Our target is an ABM domain-containing protein from Thermoleophilia.

Target sequence: MFASVRRYRLRSGSIDDLLHLVDTDFAESVQEMDGFLEYQVLECGNGEIITITTFKDRRSAEESATMAADWVRDTLTRRFDLARLEGFVGEVAISRASEDVTVPARY

Starting minibinder sequence: SPLPPAEQVKLLKARAKRLSYSEQIELLKSIPNLLVKFAMIKFVRDQAEAEGGEAAEAFLKALKKVKEEAREEVARRQ

Folding the sequences together gives this model.
Amino acid sequence: MFASVRRYRLRSGSIDDLLHLVDTDFAESVQEMDGFLEYQVLECGNGEIITITTFKDRRSAEESATMAADWVRDTLTRRFDLARLEGFVGEVAISRASEDVTVPARY
Amino acid sequence: SPLPPAEQVKLLKARAKRLSYSEQIELLKSIPNLLVKFAMIKFVRDQAEAEGGEAAEAFLKALKKVKEEAREEVARRQ
Repeated sequence: MFASVRRYRLRSGSIDDLLHLVDTDFAESVQEMDGFLEYQVLECGNGEIITITTFKDRRSAEESATMAADWVRDTLTRRFDLARLEGFVGEVAISRASEDVTVPARY
Repeated sequence: SPLPPAEQVKLLKARAKRLSYSEQIELLKSIPNLLVKFAMIKFVRDQAEAEGGEAAEAFLKALKKVKEEAREEVARRQ
């Protein structure tokens, strides 16, 4: 189990509009990839956004990072002032979840 | 401008359901967006695995090659 973690900053514009586009386009598409396990987006405050994309294997997680970078370039940077800050892929060494997982509200 | 990837996947899924295996291979090769292509590869693979049979097995072999070529293209972008 491997996660691609990517950090961005939205310098100006509506974070709600950005997250809606991420949810209804990129998230809808990436969940269709083989080995897909989970996609989470964190609103960290001050325009910072962290995305976490989890796959069964490292190669798929790395490929998703490339496709995310392409999607951001082709879709988001035309409409939003978004800075890429960092990204990495790591193996999930510890995973725990409660039975009562809370689903975030959609934007 | 082109449709968003998620909308492209929805339209292509509906189209692929009406295509032969050989037509599905040609459809996949024509997809320029890699995110759309990988989603469609999984969809047609899952569909062919459910159908089964000799034609599906031959298709799954051809599909592995299409997927390998797409993965090589992703690697060239890294």

Every structure and binding outcome here is a computer prediction, and none has been measured.

We begin with Ala39→Asn, in the binder's third helix, which is predicted to be neutral. The alanine rests against the target's Glu32. Asparagine keeps that contact and reaches the target's Ser29, forming a hydrogen bond to its backbone. Elsewhere, though, binder Lys13 loses its salt bridge to target Glu32, binder Leu35 leaves target Val30, and binder Arg71 loses its hydrogen bond to target Ser60. Gains and losses may simply cancel. The starting design remains our reference, the best design so far.

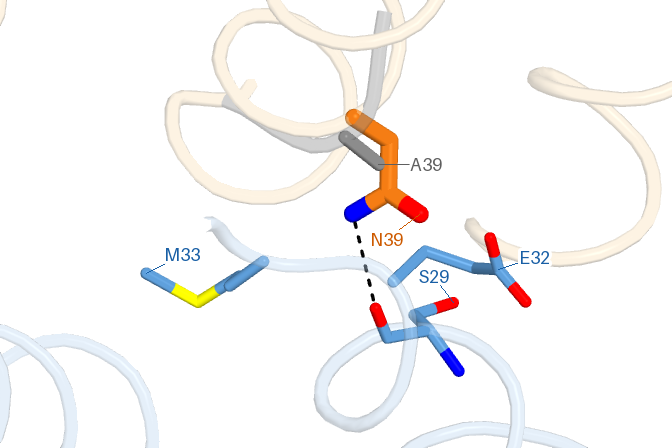
Binder Ala39→Asn, with the old side chain in gray, the new one in orange, and target residues Ser29, Glu32 and Met33 in blue. Each close-up shows one of several predicted models, with close polar atoms joined by dashes; the description keeps to bonds found in a majority of the models.

One turn back along the same helix, Leu35→Ser is predicted to diminish binding. Leucine nestles among the target's Phe26, Ser29, Val30 and Met67, a largely hydrophobic patch. With serine, the binder can no longer be placed reliably, so we have no new contacts to read. A small polar side chain probably leaves that greasy surface poorly covered. We keep the leucine.

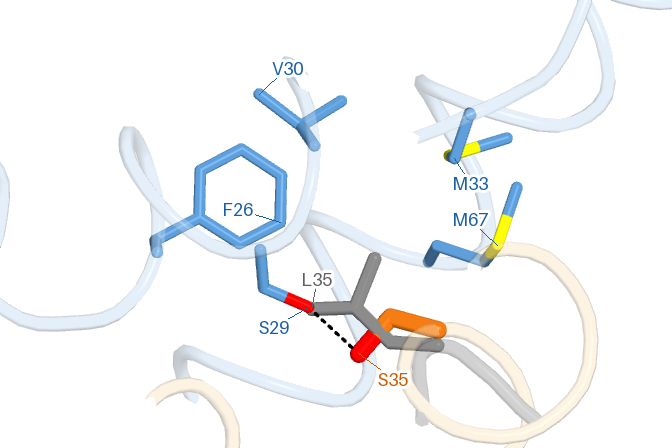
Binder Leu35→Ser beside target residues Phe26, Ser29, Val30, Met33 and Met67.

Now take Val74→Tyr, in the fourth helix. This mutant is a much poorer predicted binder. The compact valine lies against Glu63 and Thr66 on a target helix, whereas the tyrosine version has no dependable docked structure. A plausible reading is that the helices sit too close here to admit an aromatic ring. Valine stays.

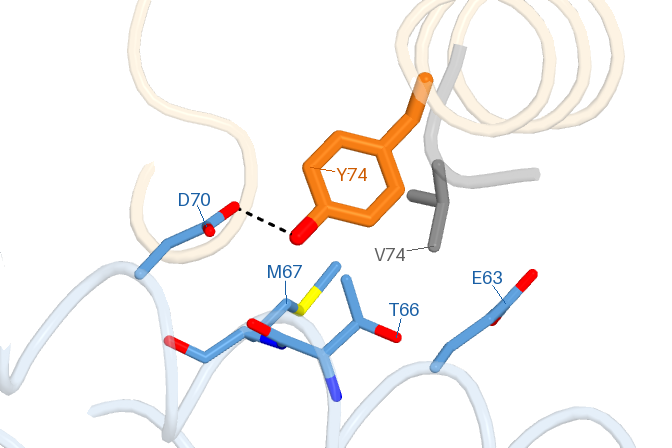
Binder Val74→Tyr with the target's Glu63, Thr66, Met67 and Asp70.

With Arg71→Asp, also in the fourth helix, predicted affinity is lower. The arginine makes a salt bridge to the target's Glu63 and a hydrogen bond to its Ser60, while lying along Glu63 and the like-charged target Arg59. You might expect an acid to suit Arg59, but the mutant's binding mode is unresolved. Aspartate is probably too short to replace those contacts, and it may repel Glu63. The reference is unchanged.

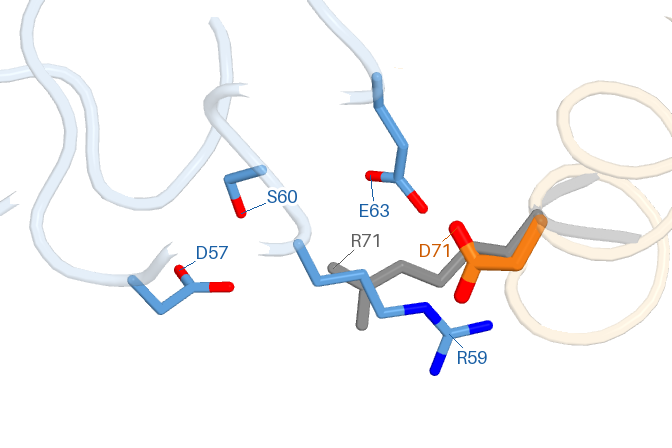
Binder Arg71→Asp, laid onto the earlier design's pose, with target residues Asp57, Arg59, Ser60 and Glu63.

Back in the third helix, Arg45→His leaves predicted binding about where it was. The arginine's salt bridge to Asp34, in a target loop, disappears, and histidine finds no lasting partner. However, the binder's Lys42 now forms a salt bridge to that same aspartate, which may make up for the loss. We carry on with arginine.

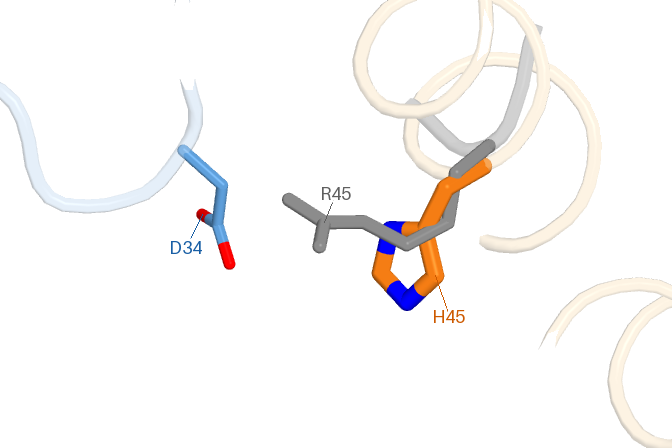
Binder Arg45→His and the target's Asp34.

In the first helix, Pro5→Thr is predicted to boost binding. Proline simply leans on the target's Asp25, while threonine makes a hydrogen bond to it through the binder's backbone. Remember that proline has no amide hydrogen to donate. Replacing it frees a donor near the start of a helix, a favorable place for a carboxylate, and that may explain the gain. The binder's Phe38 also picks up a contact with target Glu63. This mutant becomes the reference.

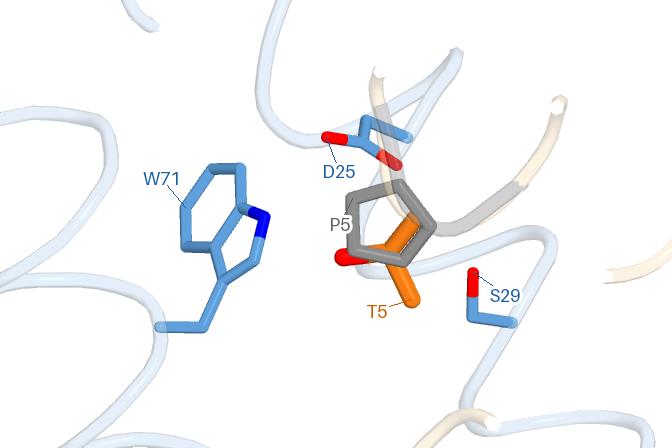
Binder Pro5→Thr with target residues Asp25, Ser29 and Trp71.

Next door we have Ala6→Arg, and the predicted effect is negative. The backbone hydrogen bonds to the target's Asp25 and Ser29 survive, and arginine reaches the target's Glu28 to form a salt bridge. But alanine's snug contact with Asp25 is gone, as is the one between binder Phe38 and target Glu63. Perhaps an exposed ion pair on a flexible side chain is worth less than the close fit of a small residue. We retain alanine.

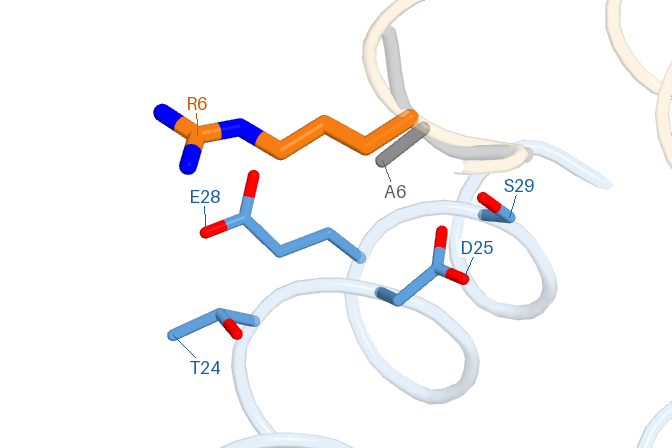
Binder Ala6→Arg near the target's Thr24, Asp25, Glu28 and Ser29.

What about Pro4→Thr, in the loop leading into the first helix? Predicted affinity is essentially unchanged. This proline only grazes the target's Asp25. Threonine settles against it more fully, but gains no hydrogen bond like the one at binder position 5. The same substitution can play out differently just one residue away, and we leave this one behind.

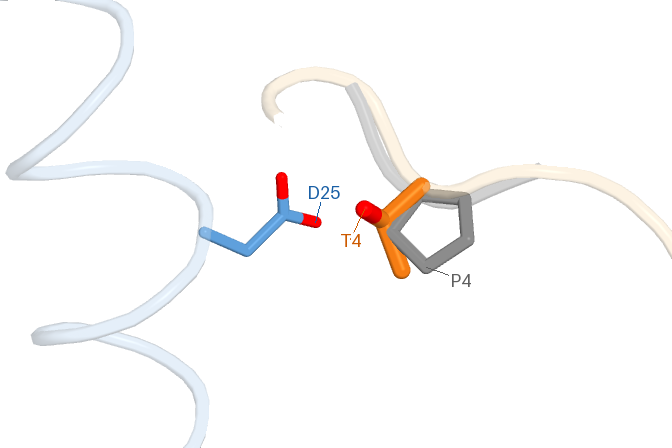
Binder Pro4→Thr and the target's Asp25.

Toward the end of the fourth helix, Ala75→Glu is predicted to be neutral. Alanine has no consistent contact with the target, while glutamate forms a salt bridge to target Arg59, and binder Thr5 also comes against target Ser29. Charged groups give up some hydration when they pair, which may be why the bridge brings no clear benefit. The reference keeps its alanine.

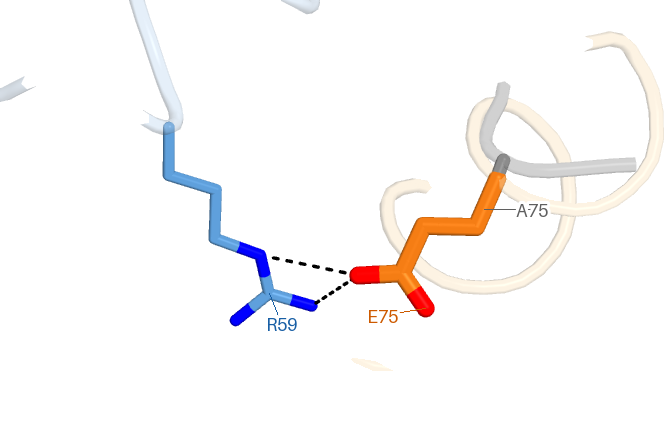
Binder Ala75→Glu and the target's Arg59.

We return to the third helix for Leu35→Tyr, which is predicted to be strongly deleterious. In the current reference, leucine touches the target's Phe26, Ser29, Val30, Met33 and Met67. With tyrosine, no trustworthy arrangement of the complex emerges. Its rigid ring may be too bulky, and its hydroxyl awkward to bury. Taken with the serine result, this suggests a site that selects for both size and hydrophobicity. Leucine remains.

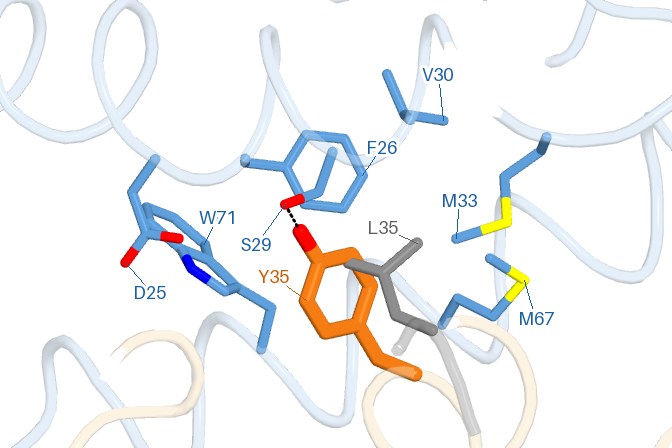
Binder Leu35→Tyr among target residues Asp25, Phe26, Ser29, Val30, Met33, Met67 and Trp71.

Here is Leu35→Ser again, this time in a binder carrying Thr5. Predicted affinity is far lower than the reference's. Where leucine covered the patch around the target's Phe26, Met33 and Met67, serine once more leaves the binder's position uncertain. The added backbone hydrogen bond in the first helix apparently cannot make up for losing this hydrophobic anchor, and we discard the mutant.

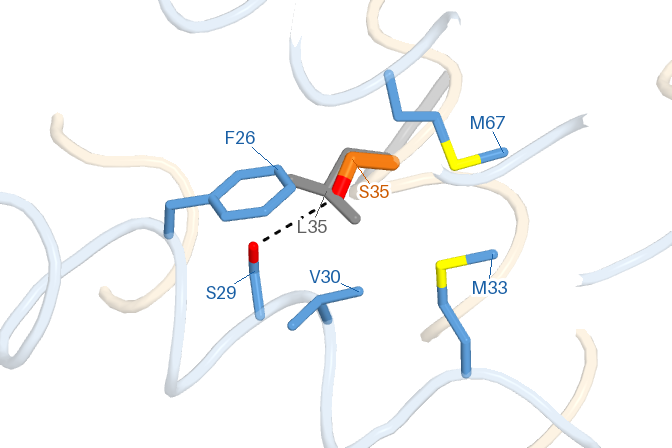
Leu35→Ser in the Thr5 binder, with target residues Phe26, Ser29, Val30, Met33 and Met67.

In the fourth helix, Arg71→Tyr is predicted to diminish binding sharply. In this reference the arginine forms salt bridges to the target's Asp57 and Glu63, hydrogen bonds to its Ser60 and runs alongside its Arg59. The tyrosine mutant yields no convincing complex. Since neither an acid nor a large neutral ring stands in for arginine, the site probably favors a positive charge on a long, flexible arm. We hold on to arginine.

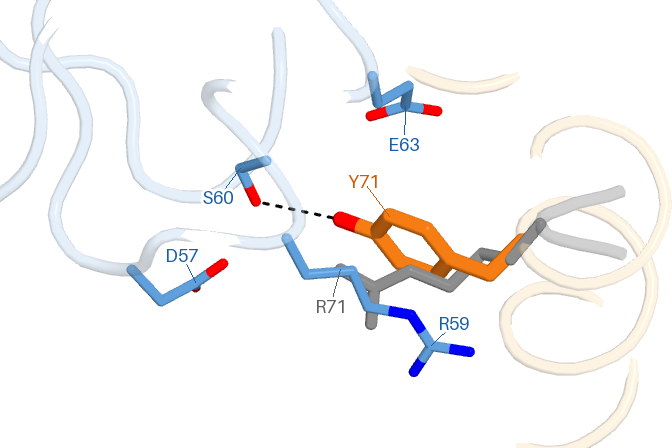
Binder Arg71→Tyr with the target's Asp57, Arg59, Ser60 and Glu63.

Phe38→Met, in the third helix, gives a comparable predicted binder. The phenyl ring meets the target's Met33, Glu63 and Met67, and methionine keeps only Met67. Binder Ala39 gains a contact with target Glu32, while binder Leu35 loses target Val30 and binder Arg71 loses its hydrogen bond to target Ser60. These thinner contacts don't explain the unchanged outcome, though methionine may preserve enough hydrophobic cover. Phenylalanine stays in the reference.

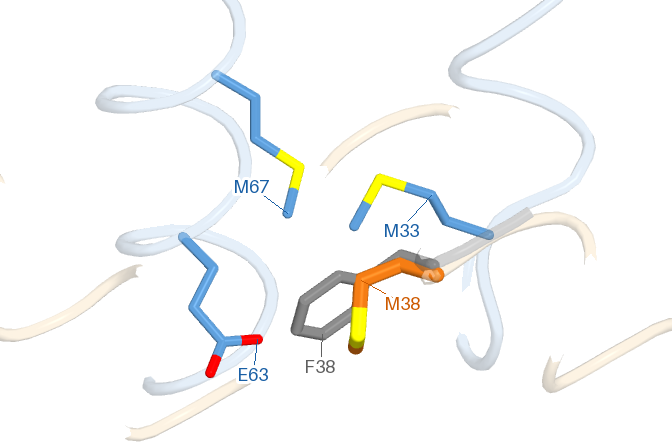
Binder Phe38→Met beside target residues Met33, Glu63 and Met67.

For Lys67→Tyr, in the binder's fourth helix, the predicted effect is strongly negative. Lysine forms a salt bridge to the target's Asp34, and with tyrosine we cannot say how the binder sits. Recall that binder Arg45 gave up its bridge to the same aspartate at no evident cost. Either the lysine's charge is better placed or the ring itself is disruptive, and this mutant can't separate the two. We keep lysine.

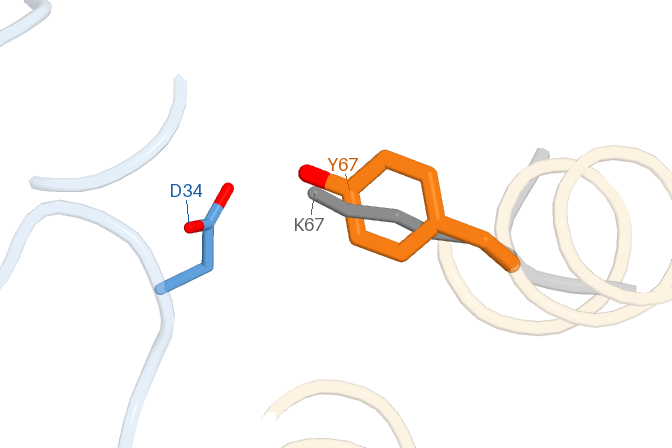
Binder Lys67→Tyr and the target's Asp34.

Over in the first helix, Val9→Ile is predicted to be beneficial. Valine hardly reaches the target, just brushing its Glu32. Isoleucine, one carbon larger, sits against the target's Ser29, and binder Ala39 comes into contact with Glu32. The extra carbon plausibly fills a small gap while preserving the branched, nonpolar character of the position. This mutant, carrying Thr5 and Ile9, becomes the reference.

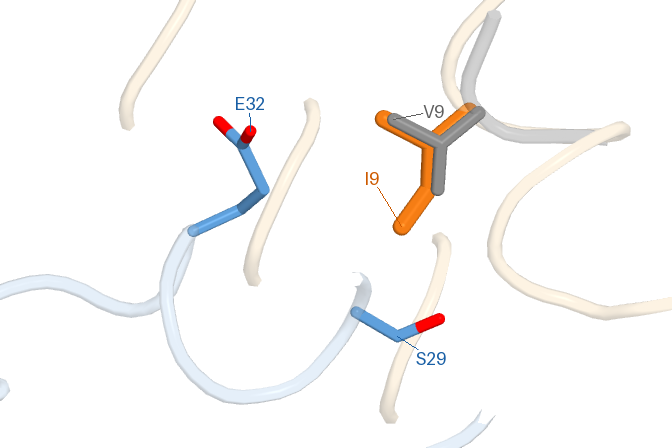
Binder Val9→Ile with target residues Ser29 and Glu32.

On that background we revisit Ala75→Glu, and predicted affinity again holds level. As before, an alanine with no steady partner gives way to a glutamate paired with the target's Arg59. Seeing this in both backgrounds suggests that the bridge forms readily but adds little. The substitution is not carried forward.

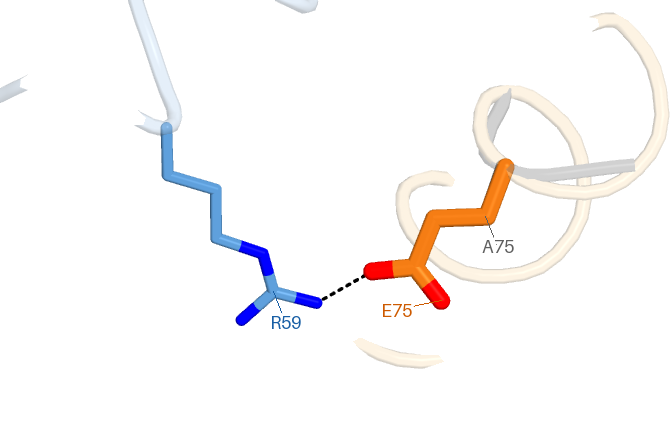
Ala75→Glu in the Thr5/Ile9 binder, with the target's Arg59.

So the best design overall is Pro5→Thr/Val9→Ile, a far better predicted binder than the one we started with, and its interface is modelled with confidence. Both substitutions lie in the first helix. In the final complex, binder Thr5 makes hydrogen bonds to the target's Asp25 and Ser29, and binder Ile9 rests against that same serine.

Final sequence: SPLPTAEQIKLLKARAKRLSYSEQIELLKSIPNLLVKFAMIKFVRDQAEAEGGEAAEAFLKALKKVKEEAREEVARRQ

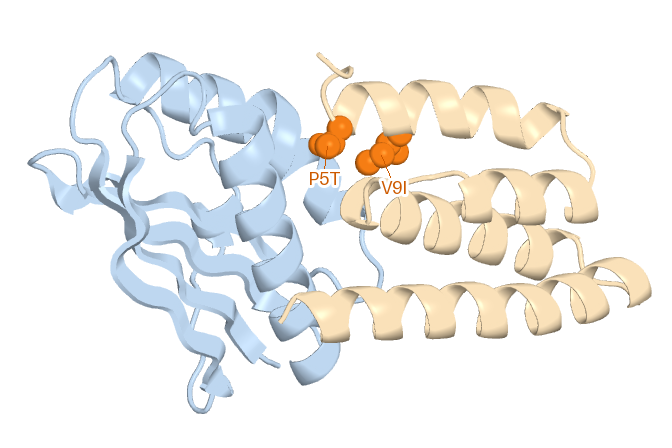
The whole final complex, with the target in pale blue, the binder in pale orange, and the substituted side chains Thr5 and Ile9 as orange spheres.

What, then, does this target want from a binder? The predictions favor a medium-sized hydrophobic side chain, leucine, at binder position 35, covering the target's Phe26, Val30, Met33 and Met67. Beside it, binder position 38 accepts phenylalanine or methionine. In the first helix they favor a close fit to the target's Asp25 and Ser29: threonine with its free backbone amide at position 5, a small alanine at 6 and isoleucine at 9. In the fourth helix they favor lysine at 67 facing target Asp34, arginine at 71 facing target Glu63, and a compact valine at 74 against target Glu63 and Thr66.

The predictions argue against tyrosine at binder positions 35, 67, 71 and 74, and against serine at 35, aspartate at 71 and arginine at 6. Added salt bridges to the target's Glu28 or Arg59 bring no predicted gain. What they favor is keeping the hydrophobic anchor and the basic residues at 67 and 71, while refining the fit of the first helix with small changes.